# Side-chain changes in a nanobody designed against a polyketide cyclase

The target was a polyketide cyclase from Flavobacteriales.

Target sequence: MTGCKSDTAEYDKMVEFGQKYTDAWNSKVPEKMASFYAENGTLTVNNGNPSIGRKQLAETAQSYMEAFPDLELTMDSLTKKNGKYRYYWTFKGTNSGPNGTGNKVEFSGFEEWTMNDQGLVQESIGTYDAEEYERQLIGN

Starting nanobody, numbered sequentially: QLQLVESGGGLVQAGGSMRLSCAASGTGDILYMGWHRQAPGKQRELVAKISSLGTEYDDSVKGRFTISRDNTKNTVYLQMNSLKVEDTAVYYCAALLIASPRKYYWGQGTQVTVSS

This is the structural model for those sequences.
């Protein structure tokens, strides 16, 4: 009777995956974050241009890590819906990197993950309140 | 890096209309897209911009020009109505990325000429 037991075990495993993903962001090593994705995995945030593949994913992570050298990501929760996982997060940081505003941000959002059969993220669709983020980023 | 490709422009009579478009490609989340213009002998100046906080227009074009953006937020349009001779300029698409909001990316520009 592995099916019922595997649903609970799968969820617990995904919670651990989510925490390790959070730790990878906080490590400030872009390649650690990118390693959670399939080789051809994708991340699209707020319906923008996707990061396709680990090289681009690492570049995207690096841009945030450079923009917010003190970034601190917190995993708030993980939910499962329609065969996908939603990873809820809170991001804190100071936009003190190159060409930054110097303002602090603290905002929340989620990534919706479609996993592949090796337990890696095949597709991540990220969402956060862009209006609130921009208000905090610009500061006035 | 981000690349911007403008289209539209050309010659139009005063009182006429024209639509410019600009498509962004490359990596990075876009904070802002907009249009600036540079008339002969003048400095480049903001015409209109659009971000998550809404739109902003230079007073000289308010009520005549409308900026809009597609659902992907990667293409911006400038609808220019009731054109005047003083609207003659090179129009440049501009963008800012979320992570580095003080570094402008620019298109190559497109000429708009309004004849009397």
């Amino acid at each position: 009777m592995t099916g019922c037991k595997s649903d609970t075990a799968e969820y617990d495993k995904m919670v651990e995956f989510g925490q390790k993903y959070t730790d990878a962001w906080n490590s400030k090593v872009p390649e650690k974050m990118a390693s959670f994705y399939a080789e051809n995995g994708t991340l699209t945030v707020n319906n923008g241009n996707p990061s396709i593949g680990r090289k681009q994913l690492a570049e995207t992570a690096q841009s945030y890590m450079e923009a917010f050298p003190d970034l601190e990501l917190t995993m708030d929760s993980l939910t499962k819906k329609n065969g996908k996982y939603r990873y809820y997060w809170t991001f804190k940081g100071t936009n003190s990197g190159p060409n930054g505003t110097g303002n602090k941000v603290e905002f929340s959002g989620f990534e919706e993950w479609t996993m592949n059969d090796q337990g890696l993220v095949q597709e991540s669709i990220g969402t956060y309140d862009a209006e609130e983020y921009e208000r905090q980023l610009i500061g006035n | 890096q981000l690349q911007l490709v403008e289209s539209g422009g050309g010659l139009v009579q005063a009182g006429g209309s024209m639509r410019l478009s600009c498509a962004a490609s490359g990596t990075g989340d876009i904070l802002y897209m907009g249009w600036h213009r540079q008339a002969p002998g003048k400095q480049r100046e903001l015409v209109a911009k659009i971000s998550s906080l809404g739109t902003e227009y230079d007073d000289s074009v308010k009520g005549r020009f409308t900026i809009s953006r597609d659902n992907t937020k990667n293409t911006v349009y400038l609808q220019m109505n009731s054109l005047k001779v003083e609207d003659t300029a090179v129009y440049y698409c501009a963008a800012l990325l979320i992570a580095s909001p003080r570094k402008y990316y620019w298109g190559q520009g497109t000429q708009v000429t309004v004849s009397s």

All structures and binding outcomes here were predicted by computation, not measured.

## The CDR2 loop and the target helix around E134

The first candidate carried L53->I in CDR2, and predicted affinity fell. The leucine had rested against target E131, E134 and R135, whereas the isoleucine variant could not be placed reliably. The two side chains are equal in size, so branching next to the backbone may have been the difficulty.

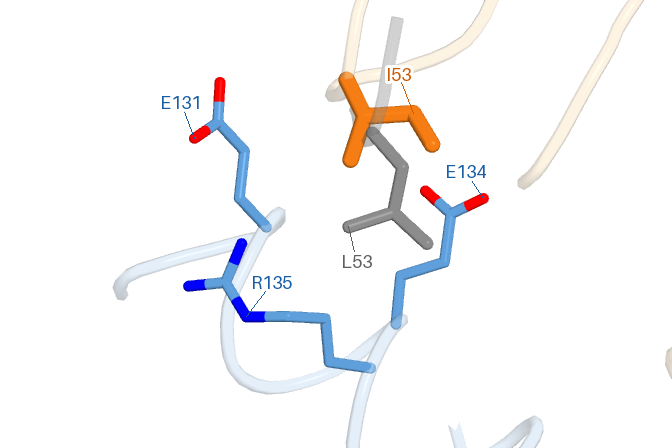
L53->I beside target E131, E134 and R135, with the old side chain in gray, the new one in orange and target residues in blue. In every panel, a dashed line is a polar contact in that particular model; the description keeps to bonds found in a majority of the models.

## The CDR3 loop and its neighbours

With K103->A, predicted binding was sharply reduced. The lysine had lain against N99 in a target loop, and no dependable complex emerged with alanine. A methyl group probably could not replace the surface offered by lysine's long chain.

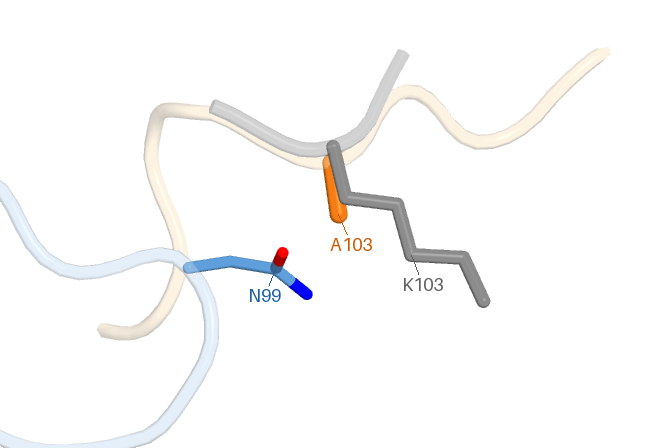
K103->A shown with target N99.

The modelled interaction got stronger with A99->V, which entered the working design. Alanine had touched only target S63. Valine also reached Y64 and A67 on the same helix, and its backbone hydrogen-bonded to target N95, while the backbone of binder I98 gained a hydrogen bond to target Y133. The added methyl groups plausibly filled a partly nonpolar space and settled the loop.

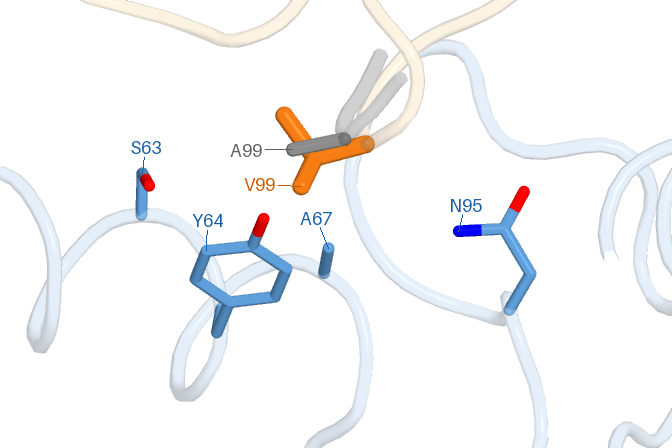
A99->V among target S63, Y64, A67 and N95.

At the same position, V99->K was predicted to be severely damaging. Valine's fit against target S63, Y64 and A67 gave way to an uncertain placement. Taken with alanine, this suggested a site suited to a compact hydrophobic group, where a long, charged chain was hard to accommodate.

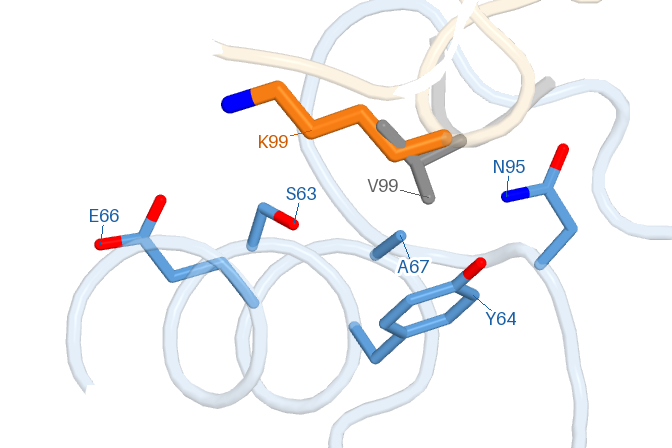
V99->K among target S63, Y64, E66, A67 and N95.

## CDR1 and CDR3 at target L137

Predicted affinity fell with L31->I in CDR1. Leucine had contacted target E134 and L137, but isoleucine kept only E134, although binder N74 gained a contact with target N49. Moving the branch toward the backbone probably cost a useful hydrophobic contact between the two leucines.

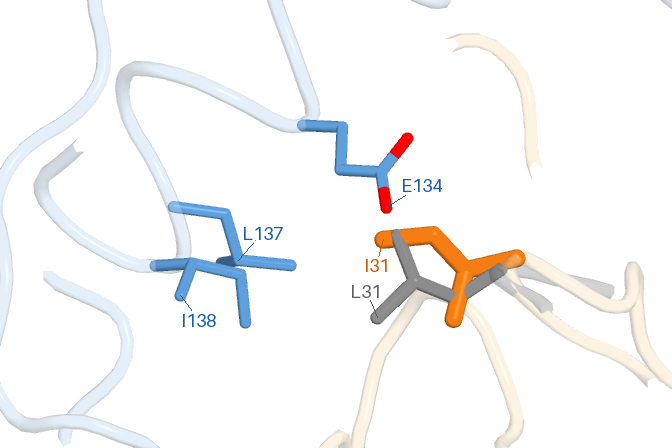
L31->I next to target E134, L137 and I138.

The next candidate, P101->F in CDR3, made the modelled interaction much weaker. Proline had sat against target T101 and L137, and the phenylalanine variant had no trustworthy binding geometry. Either the bulk of the aromatic ring or the loss of proline's backbone restraint could have been responsible.

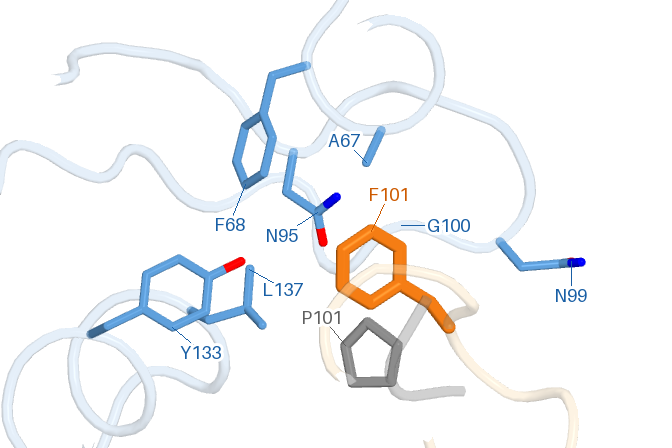
P101->F with surrounding target residues, including A67, F68, N95, Y133 and L137.

## Polar side chains in CDR2 and CDR3

S52->K in CDR2 greatly reduced predicted binding. Serine had contacted target A130 and E131 while its backbone hydrogen-bonded to target E134. Lysine kept the contacts but lost the hydrogen bond, and it formed no salt bridge despite the nearby glutamates.

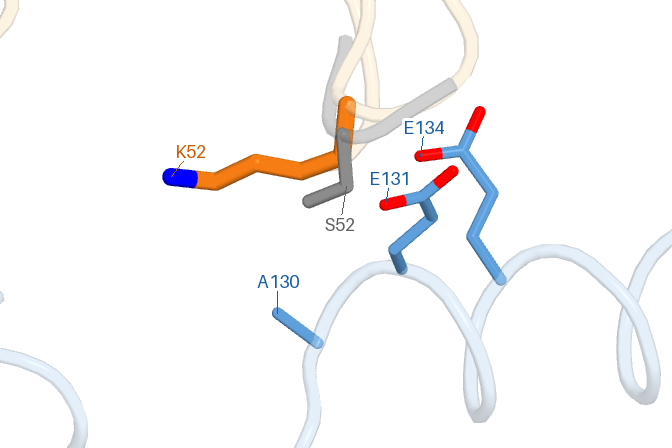
S52->K beside target A130, E131 and E134.

S52->I was also predicted to be strongly deleterious. Isoleucine likewise stayed against target A130 and E131 without the backbone bond to E134. Similar results from a charged and a hydrophobic residue pointed to size more than charge.

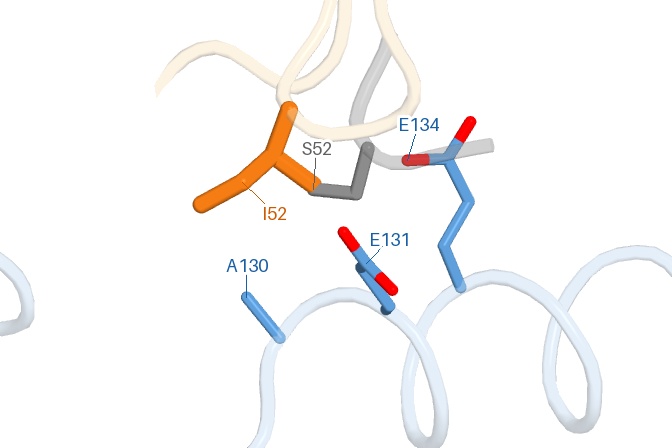
S52->I beside target A130, E131 and E134.

Back in CDR3, K103->S caused a steep fall in predicted affinity. The lysine that had leaned on target N99 was gone, and the variant's position was uncertain. Serine is polar but short like alanine, so lysine's reach or charge seemed to matter.

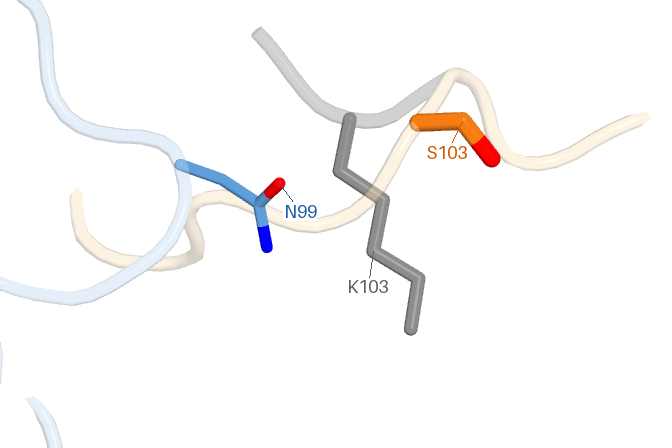
K103->S near target N99, with the variant laid onto the earlier design's pose.

With S52->L, the modelled interaction became far weaker. Leucine preserved serine's contacts with target A130 and E131 and even the backbone bond to E134, but binder D29 lost its hydrogen bond to target Y64. Loss of the E134 bond therefore could not explain every result at position 52. More likely, a larger side chain here disturbed how the nanobody sat.

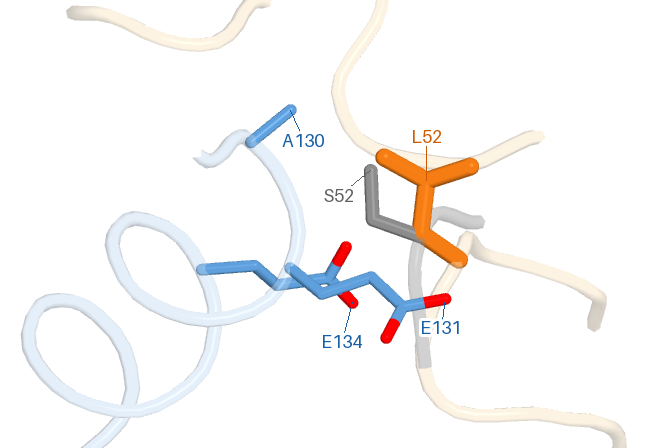
S52->L beside target A130, E131 and E134.

## Aromatic and aliphatic side chains in CDR1 and CDR3

Y32->A in CDR1 was predicted to be beneficial and joined V99 in the working design. Neither tyrosine nor alanine touched the target consistently, so the contacts did not explain the gain. An indirect effect on loop shape was one possibility.

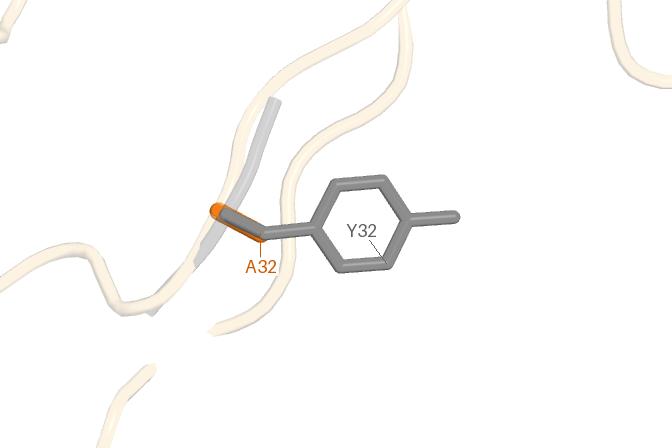
Y32->A, with no target residue close enough to be drawn.

One residue earlier, L31->F sharply lowered predicted affinity. Leucine had fitted against target E134 and L137, while phenylalanine yielded no reliable arrangement of the complex. As with isoleucine, hydrophobicity alone appeared insufficient, and the broad ring may have been too large.

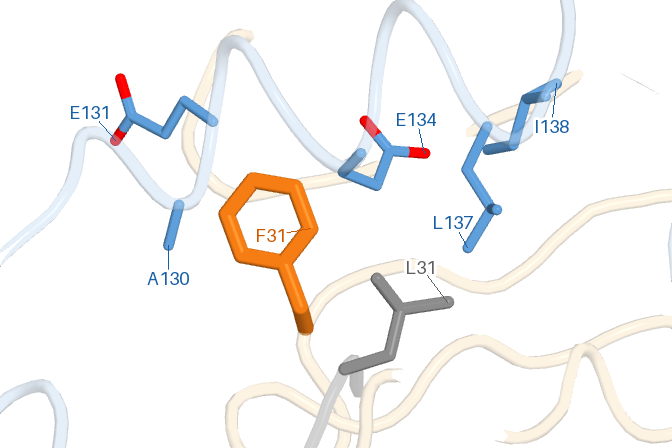
L31->F among target A130, E131, E134, L137 and I138.

Predicted binding improved with I98->V in CDR3, and the change was carried forward. In the working design, isoleucine had contacted target Y64 and Y133 and made a backbone hydrogen bond to Y133. Valine retained all of these, leaving the gain unexplained by the contacts, though its shorter chain may have sat more comfortably against the aromatic rings.

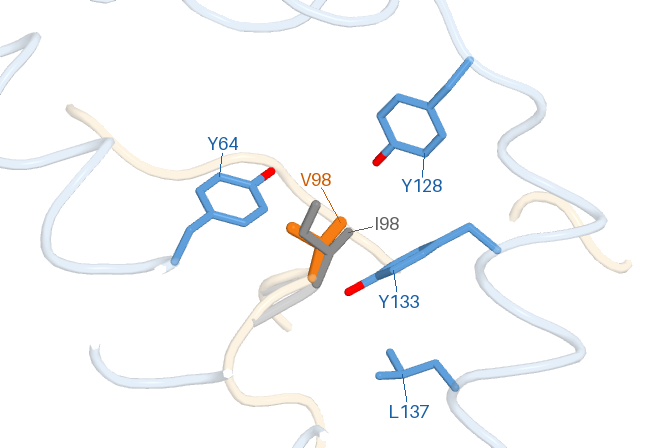
I98->V among target Y64, Y128, Y133 and L137.

## Around target E134

S51->G in CDR2 weakened the modelled interaction. Serine had hydrogen-bonded to target E134, which glycine only grazed, although binder L53 gained a contact with target E131. A hydroxyl is a good donor to a carboxylate, and its removal was the likely cost.

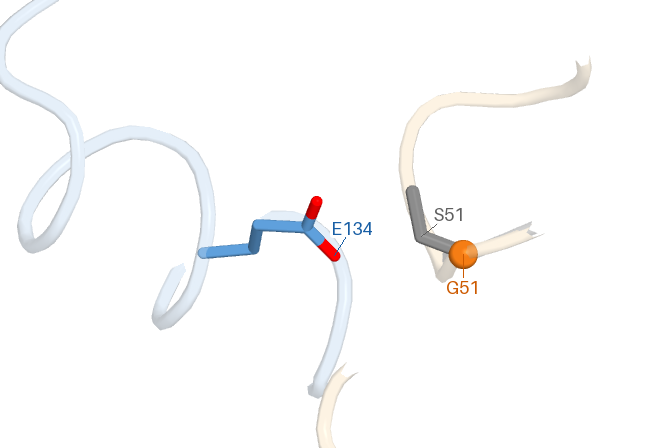
S51->G shown with target E134.

In CDR1, L31->R was predicted to be highly damaging. Leucine's contacts with target E134 and L137 were replaced by a doubtful placement. Arginine can pair with glutamate, but all the substitutions here suggested that leucine's nonpolar shape mattered more than the neighbouring charge.

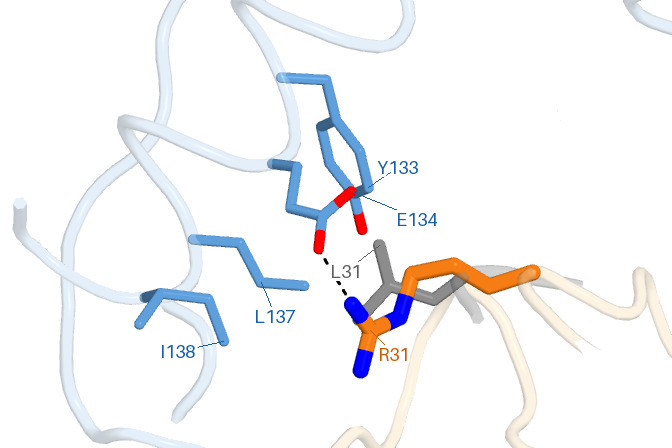
L31->R among target Y133, E134, L137 and I138.

## Around target Y64

Predicted affinity fell steeply with V98->D. Valine had nestled against target Y64 and Y133, and the aspartate variant could not be positioned with confidence. Burying a carboxylate strips away its water, a cost these aromatic neighbours probably could not repay.

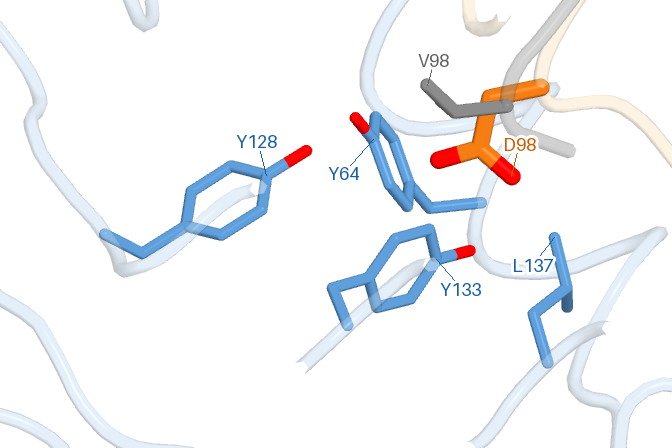
V98->D among target Y64, Y128, Y133 and L137, with the variant laid onto the earlier design's pose.

D29->N in CDR1 left predicted binding greatly reduced. Aspartate had hydrogen-bonded to target Y64, whereas asparagine made no lasting target contact. The nanobody shifted, separating binder N74 from target N49 and binder V98 from target Y64. A carboxylate generally accepts a hydrogen bond more strongly than an amide does, so D29 may have helped fix the overall orientation.

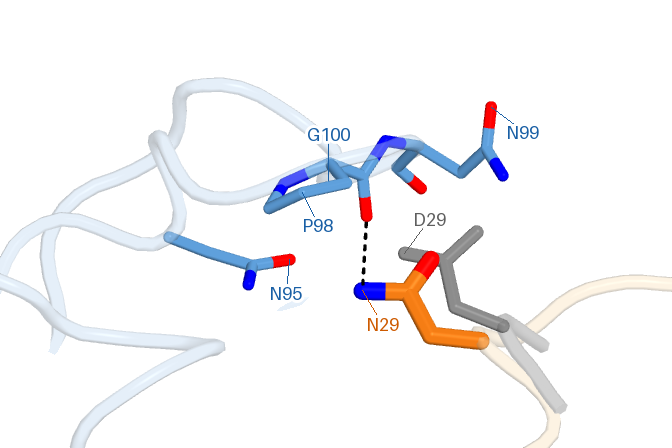
D29->N near target N95, P98, N99 and G100, with the old binder laid onto the new pose.

## The interface as a whole

The best candidate combined Y32->A/I98->V/A99->V, and its predicted binding was much improved over the start, with a confidently modelled interface.

Final sequence: QLQLVESGGGLVQAGGSMRLSCAASGTGDILAMGWHRQAPGKQRELVAKISSLGTEYDDSVKGRFTISRDNTKNTVYLQMNSLKVEDTAVYYCAALLVVSPRKYYWGQGTQVTVSS

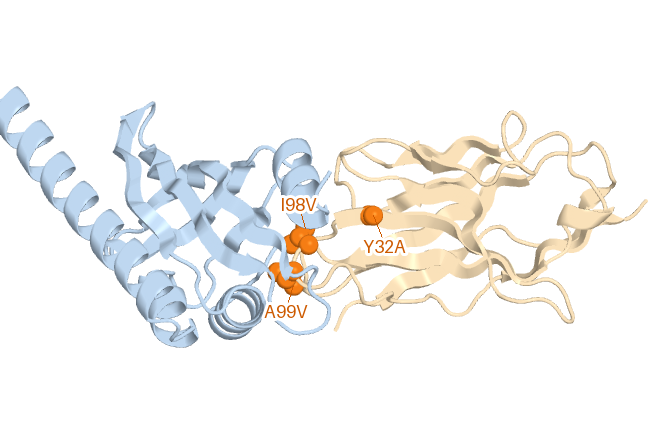
The final complex, with the target in pale blue, the binder in pale orange and the side chains that differ from the start as orange spheres.

For this target, the predictions favored compact hydrophobic residues in the binder's CDR3: V98 against target Y64 and Y133, and V99 against target S63, Y64 and A67. Further along that loop, they favored proline at 101 against target T101 and L137, and a long lysine at 103 beside target N99.

Along the target helix bearing E134 and L137, the preferred binder residues were leucine at 31, a hydrogen-bonding serine at 51, a small serine at 52, and leucine over isoleucine at 53. In CDR1, aspartate was favored at 29 as the partner of target Y64, and alanine over tyrosine at 32, despite making no consistent contact.

The predictions argued against charged replacements at binder positions 31, 98 and 99, added bulk at 31, 52 and 101, short side chains at 103, and removal of the hydroxyl at 51 or the carboxylate at 29.